Reshaping a minibinder for the bacterial UPF0234 protein IMW88_02080

The target is the UPF0234 protein IMW88_02080, or possibly one domain of it: MPSFDIVSRADLQLIDNAVNITRKEIANRFDFKDVPVELDLRKKEHLLVITTESEMKLNQIIDVLLSRTMRQGVDVKMYDLSKPVEPTGKLIRKTIPIRNGLSQEEAKKLVKYIKELGLKVQASVMDDMVRVSGKKIDDLQTVIQHCKKAPFDFALQFVNMKS

The starting design is a helical minibinder of 93 residues: QSRIRALRYELASVAERLQKAAEYSKSEDPPERYYAYVLARRARGQFESLQRAAEREARESRGDARERALARILFKMLKKLEKDIEKLEREIQ

The predicted pose of the binder on its target:
């Protein structure tokens, strides 16, 4: 039976690519000469930690990161930018969690939304993801298109398409 | 002094962020519209920090006429930028 999975988990290789490009772009800027900059992508912990000298420099680094992440095809909703900046010696640090799965509430919102489309599909919560199945691949594609346009406050990726 | 020049540079950075946000806010691609929202929120936060810094500079400066004139120019820039931010926030929401 045709199916696919809806997850909220970016390919960390694409995020790693964006982080590496960000490091290179920042290193080539004259206004970052002699400015300490560290971007530490902790893949196992799903964290990105940025250390630099000031909030101004931090904000410039984040701007580049967000732009480069978009260019990798990764929705910037994958980053949690809400954590406050912390001092660390003479430097400052920003910890950016990267989304790793749907919450129970997010998954339930997604299932409800899909049911309200009125298509002949089944949607069920499976741990930190949602599985959608149905007889017609066209119905599954319609679900995907509606979910892409829906105003969720969490990012979605559509994976494991089976026919 | 140099503090006022630093504030002016940061205001220009906010304006650039807003221009980019306005461009992406018109996109048909939902992730790009969300990116515009993020840029707008970040511009708002930076603006509020700069506004507080400018107000502190004005309170501490009872300096000569040149410093007061520069401060007035700075506050005019802040007022215009706030208006631009509010306009963009309405368009995104």
């Amino acid at each position: 039976m045709p199916s696919f999975d809806i997850v909220s988990r970016a390919d960390l290789q694409l995020i790693d690519n964006a982080v590496n490009i960000t490091r290179k772009e920042i290193a080539n800027r004259f206004d970052f000469k002699d400015v300490p900059v560290e971007l530490d992508l902790r893949k196992k912990e799903h964290l990105l930690v940025i250390t630099t000298e000031s909030e101004m420099k931090l904000n410039q680094i984040i701007d580049v990161l967000l732009s480069r992440t978009m260019r990798q095809g990764v929705d910037v909703k994958m980053y949690d930018l809400s954590k406050p900046v912390e001092p660390t010696g003479k430097l400052i640090r920003k910890t950016i969690p990267i989304r790793n799965g749907l919450s129970q509430e997010e998954a339930k919102k997604l299932v409800k939304y899909i049911k309200e489309l009125g298509l002949k599909v089944q949607a069920s919560v499976m741990d930190d993801m949602v599985r959608v199945s149905g007889k017609k691949i066209d119905d599954l594609q319609t679900v995907i298109q509606h979910c892409k346009k829906a105003p969720f406050d969490f990012a979605l990726q559509f994976v494991n398409m089976k026919s | 002094q140099s503090r006022i020049r630093a504030l002016r540079y940061e205001l220009a950075s906010v304006a650039e962020r807003l221009q980019k946000a306005a461009e992406y806010s018109k996109s048909e691609d939902p992730p790009e519209r969300y990116y515009a929202y993020v840029l707008a929120r970040r511009a708002r936060g930076q603006f509020e920090s700069l506004q507080r810094a400018a107000e502190r500079e004005a309170r501490e400066s009872r300096g000569d006429a040149r410093e007061r004139a520069l401060a007035r120019i700075l506050f005019k820039m802040l007022k215009k930028l706030e208006k631009d931010i509010e306009k963009l926030e309405r368009e995104i929401q």

The site centres on a helical stretch of the target, where hydrophobic M56, I62, L66 and M70 mix with polar N59, Q60 and S67 and acidic D63. A loop carrying G73, V74 and D75 then leads to V76 and K77. The binder meets this surface with its first two helices.

All structures and binding effects described here are computed predictions, with no laboratory measurement behind them. Each round makes substitutions in the best design so far, called the parent.

Round 1. Problem: In binder helix 1, E10 rests against target M56, R17 forms a salt bridge with target D63, and K20 grazes target S67. What do E10→M, R17→Y and K20→N do together? Solution: The variant scores far below the parent and is dropped. It has no reliable placement on the target. Losing the salt bridge is a plausible cause, but the three effects cannot be separated here.

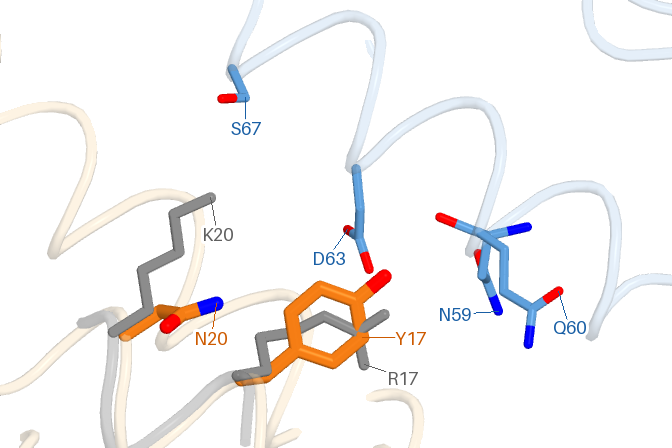
R17→Y and K20→N laid onto the parent's pose near target N59, Q60, D63 and S67, with old side chains gray, new ones orange and target residues blue. Here and below, any dashes link polar atoms that lie close in one sampled model; the text counts only contacts that most of the models share.

Round 2. Problem: P31, in binder helix 2, lies against target D75. How does the larger, more flexible side chain of P31→L fare? Solution: It ranks lower, so the parent stays. The binding geometry is uncertain, leaving no contacts to explain the result.

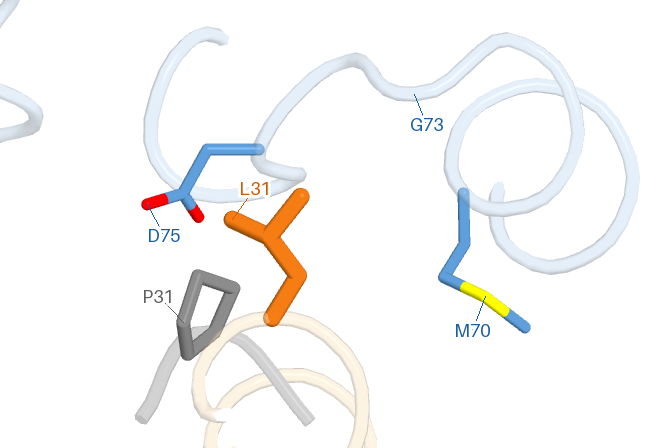
P31→L beside target M70, G73 and D75.

Round 3. Problem: Binder R17 pairs its positive charge with target D63. What happens with R17→F alone? Solution: The substitution is predicted to weaken binding greatly and is discarded. No dependable pose emerges. Phenylalanine cannot form a salt bridge, which suggests that this charge pair helps anchor the starting design.

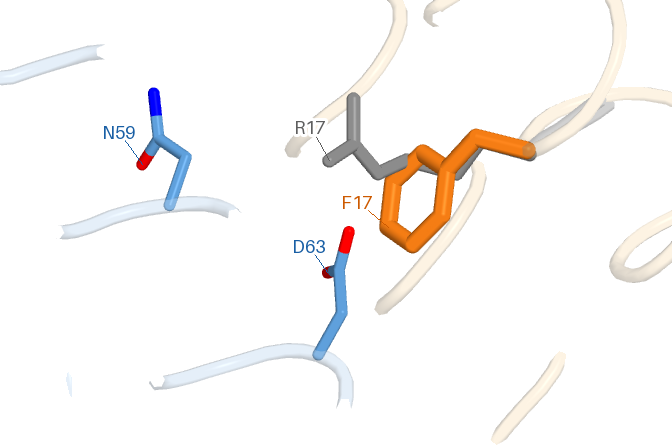
R17→F laid onto the parent's pose near target N59 and D63.

Round 4. Problem: Y35, in binder helix 2, nestles against target L66, M70 and V76. What comes of Y35→F, which removes only the hydroxyl? Solution: This design ranks far lower, and tyrosine stays. The complex cannot be modelled with confidence. The hydroxyl appears to matter, although the parent's packing contacts do not show why.

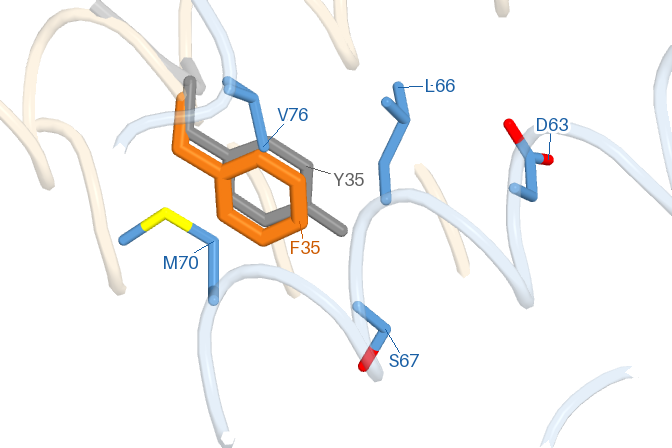
Y35→F among target D63, L66, S67, M70 and V76.

Round 5. Problem: Y35→R offers the same target patch of L66, M70 and V76 a long, charged side chain. How does it compare? Solution: A much weaker binder is expected, and the parent stands. Again the pose is unresolved. Arginine probably suits this greasy patch poorly, and with round 4 this points to a need for both tyrosine's ring and its hydroxyl.

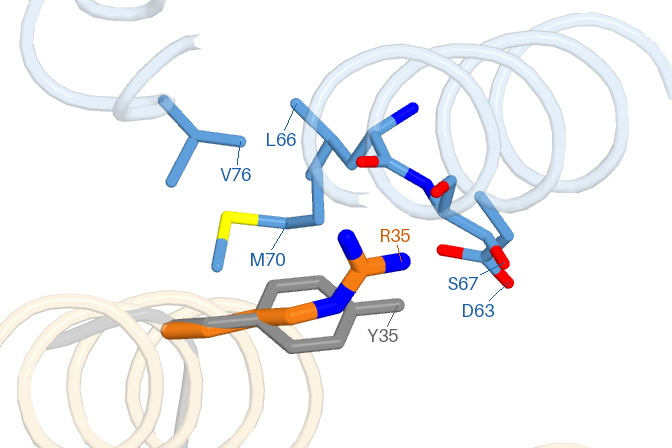
Y35→R laid onto the parent's pose among target D63, L66, S67, M70 and V76.

Round 6. Problem: Binder P31 touches target D75. What does a short acidic residue do there, in P31→D? Solution: The variant scores far below the parent and is set aside. It yields no trustworthy pose. Repulsion from target D75 could explain why aspartate costs more than leucine does in this parent.

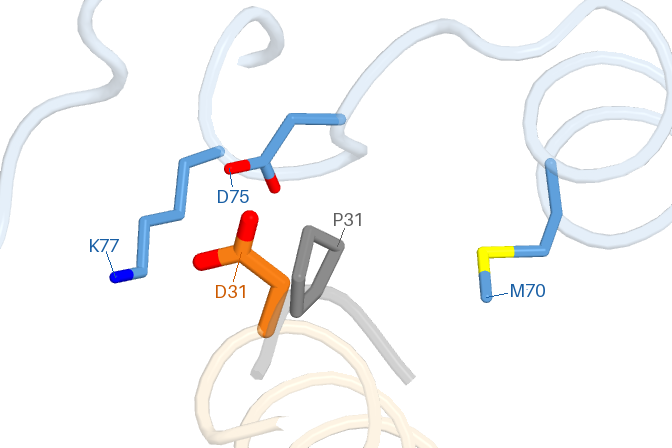
P31→D near target M70, D75 and K77.

Round 7. Problem: E32, in binder helix 2, only brushes target M70. Does E32→S make a difference? Solution: It ranks higher and becomes the parent. Serine makes the same marginal contact, so the contacts do not explain the gain. Removing a negative charge near a site with acidic residues may help.

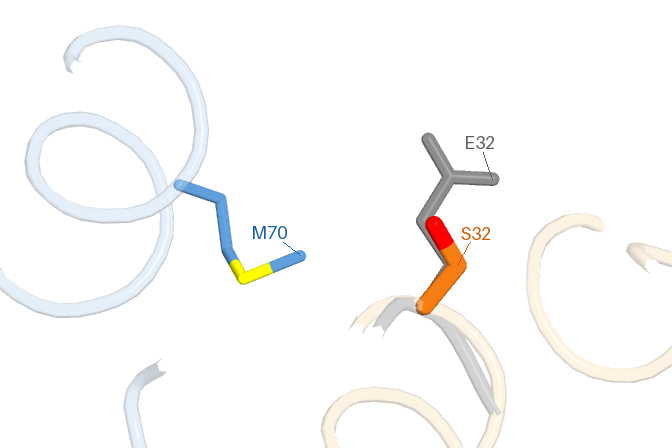
E32→S next to target M70.

Round 8. Problem: Binder S13 in helix 1 and R33 in helix 2 have no consistent partner, while Y34 leans on target V76 and K77. What follows from S13→F, R33→Y and Y34→N? Solution: The trio is predicted to strengthen binding greatly and is carried forward. F13 meets target Q60, Y33 lies against target K148 and hydrogen bonds to its backbone, and N34 hydrogen bonds to target D75 and K77. Elsewhere, binder Y9 and Y24 reach target M56 and M70 respectively, P31 moves from target D75 to G73, and K20 loses a hydrogen bond to target S67. A broader interface probably helps, though no single substitution can take the credit.

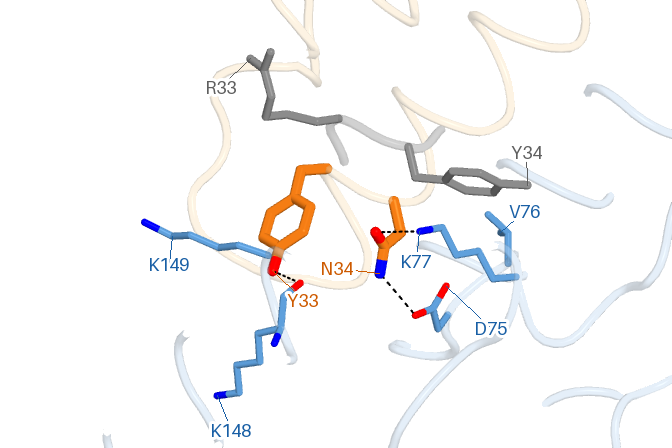
Y34→N and R33→Y with target D75, V76, K77, K148 and K149.

Round 9. Problem: Binder Y24, in helix 1, touches target M70, P31 touches target G73, and Y33 holds target K148. How do Y24→V, P31→R and Y33→D fare? Solution: Together they rank far lower, and none is kept. V24 still reaches target M70 and R31 hydrogen bonds to the backbone of target G73, but D33 has no partner. Binder R17 trades target D63 for E25, F13 gains target R29 and V64, and Y9 leaves target M56. Helix 1 seems to shift unfavorably, though the responsible substitution is unclear.

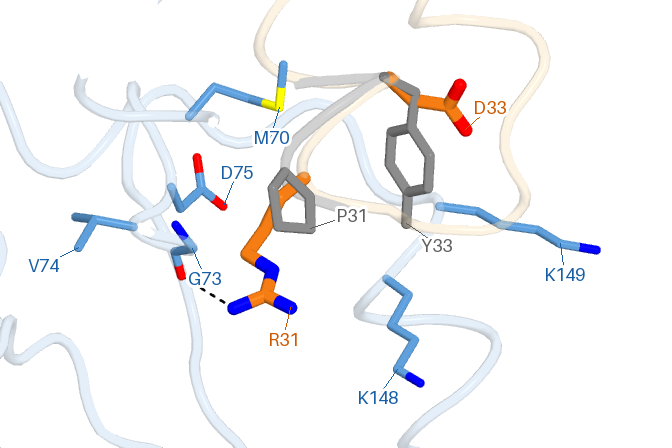
P31→R and Y33→D with target M70, G73, V74, D75, K148 and K149.

Round 10. Problem: V38, in binder helix 2, sits against target V76. What does the added bulk of V38→W bring? Solution: The design scores far below the parent, so valine remains. Tryptophan contacts target D63 and L66, and binder P31 gains target V74 and D75. However, binder Y9, F13 and Y35 lose target M56, Q60 and V76 respectively. The large ring likely wedges apart surfaces that valine lets meet.

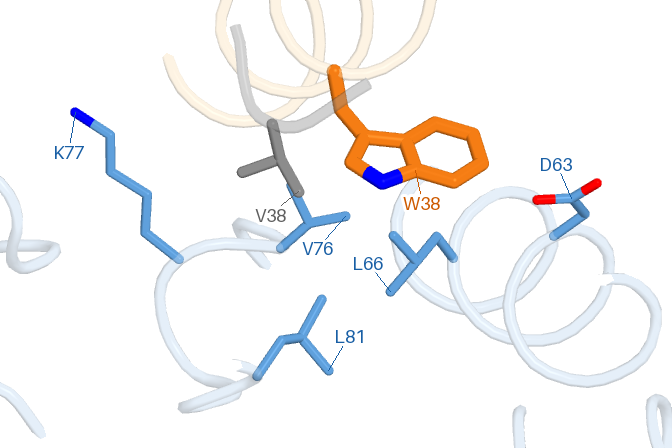
V38→W among target D63, L66, V76, K77 and L81.

Round 11. Problem: Q46, in binder helix 2, makes only glancing contact with target N59. What is the effect of Q46→Y? Solution: Predicted binding weakens sharply, and the parent is retained. Tyrosine hydrogen bonds to target D63 and the backbone of N59, and binder F13 also reaches D63. Meanwhile binder R17 comes close to the like charge of target R29, and Y9 loses target M56. Those costs may outweigh the new bonds.

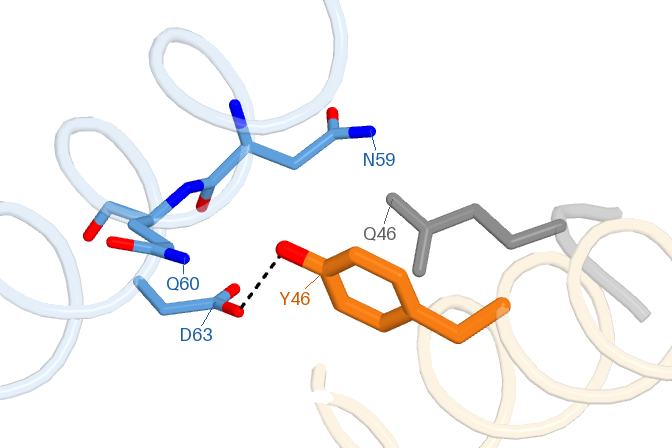
Q46→Y beside target N59, Q60 and D63.

Round 12. Problem: Binder R17 pairs with target D63, P31 meets target G73, and Q46 skims target N59. What do R17→E, P31→W and Q46→R produce? Solution: The combination ranks lower and is dropped. The binder adopts a different pose, with E17 unpaired and W31 against target M70 and G73. R46 forms a salt bridge with target E25 but also lies against positively charged target R29. The new pairing may be a poor replacement for the old one, although the changed pose clouds the comparison.

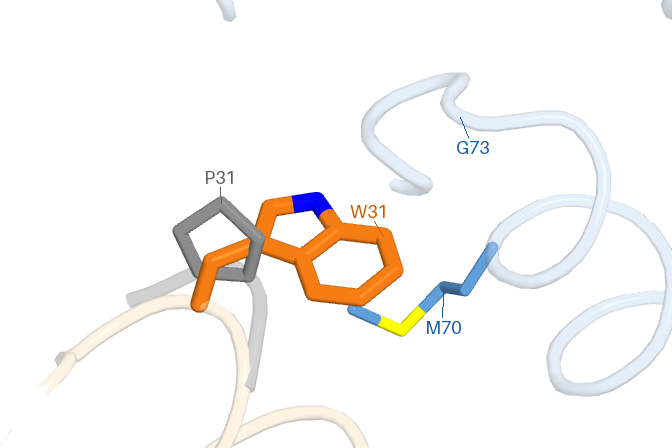
P31→W near target M70 and G73, with the parent laid onto the new pose.

Round 13. Problem: Binder Y24 rests on target M70. What happens when Y24→F removes its hydroxyl? Solution: The variant scores about level with the parent, which stays. Phenylalanine keeps the methionine contact, suggesting that the ring is sufficient here, unlike at binder position 35.

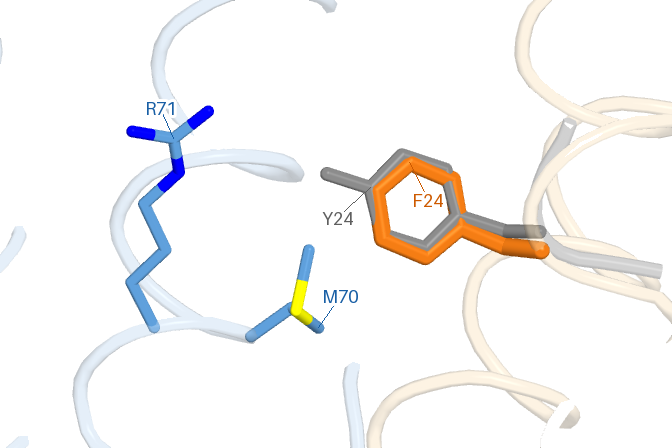
Y24→F beside target M70 and R71.

Round 14. Problem: Binder P31 now sits against target G73. How does P31→L fare in the current parent? Solution: It is expected to make a stronger binder and is adopted. Leucine spans target G73 and D75, while binder Y33 loses its hydrogen bond to the backbone of target K148. The same substitution ranks lower in round 2, so the intervening changes probably position leucine to cover the loop.

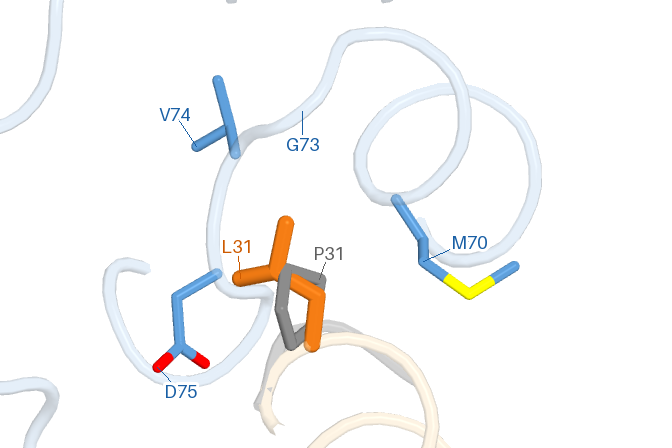
P31→L with target M70, G73, V74 and D75.

Round 15. Problem: Binder S2, G45 and K80, in helices 1, 2 and 3 respectively, make no lasting contact with the target. Do S2→R, G45→S and K80→A alter the ranking? Solution: It is essentially unchanged, and the parent is kept. None of the new side chains engages the target either, which likely explains the tolerance.

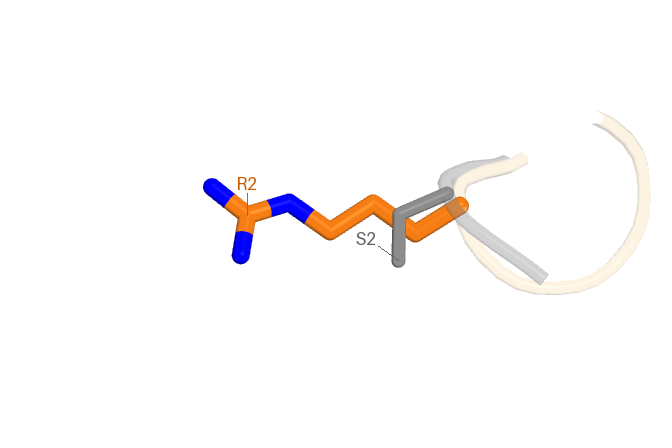
S2→R, with no target residue near enough to be drawn.

The best design comes from round 14. It carries S13→F, P31→L, E32→S, R33→Y and Y34→N, ranks far higher than the start, and has a confidently predicted interface.

Its sequence is: QSRIRALRYELAFVAERLQKAAEYSKSEDPLSYNYAYVLARRARGQFESLQRAAEREARESRGDARERALARILFKMLKKLEKDIEKLEREIQ

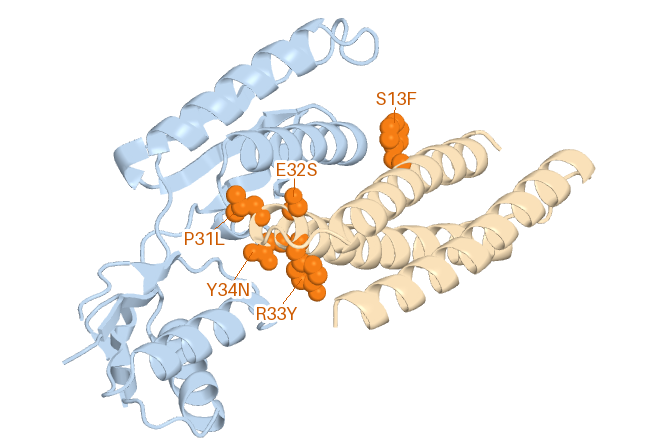
The final complex, with the target pale blue, the binder pale orange and side chains that differ from the start as orange spheres.

For this target, the predictions favor positive charge facing D63, with close hydrophobic packing beside it. Binder R17 and R42 both form salt bridges with that aspartate, and R42, which is never varied, also hydrogen bonds to the backbone of target N59. Binder position 35 favors tyrosine, hydroxyl included, across target L66, S67, M70 and V76, while position 38 favors compact valine over tryptophan.

Around that core, binder Y9 and E10 cover target M56, F13 meets target Q60, and either tyrosine or phenylalanine at position 24 suits target M70. Near the target loop, binder L31 covers G73 and D75, the small amide of binder N34 hydrogen bonds to D75, and binder Y37 lies against K77. Serine is preferred to glutamate at binder position 32. Context matters, since F13, Y33 and N34 are supported only as a group, and L31 helps only in the later parent.

The predictions argue against giving up binder R17, replacing Y35, placing an acid at position 31 or crowding position 38. They also discourage tyrosine at position 46, whose new hydrogen bonds come with a disturbed fit along helix 1.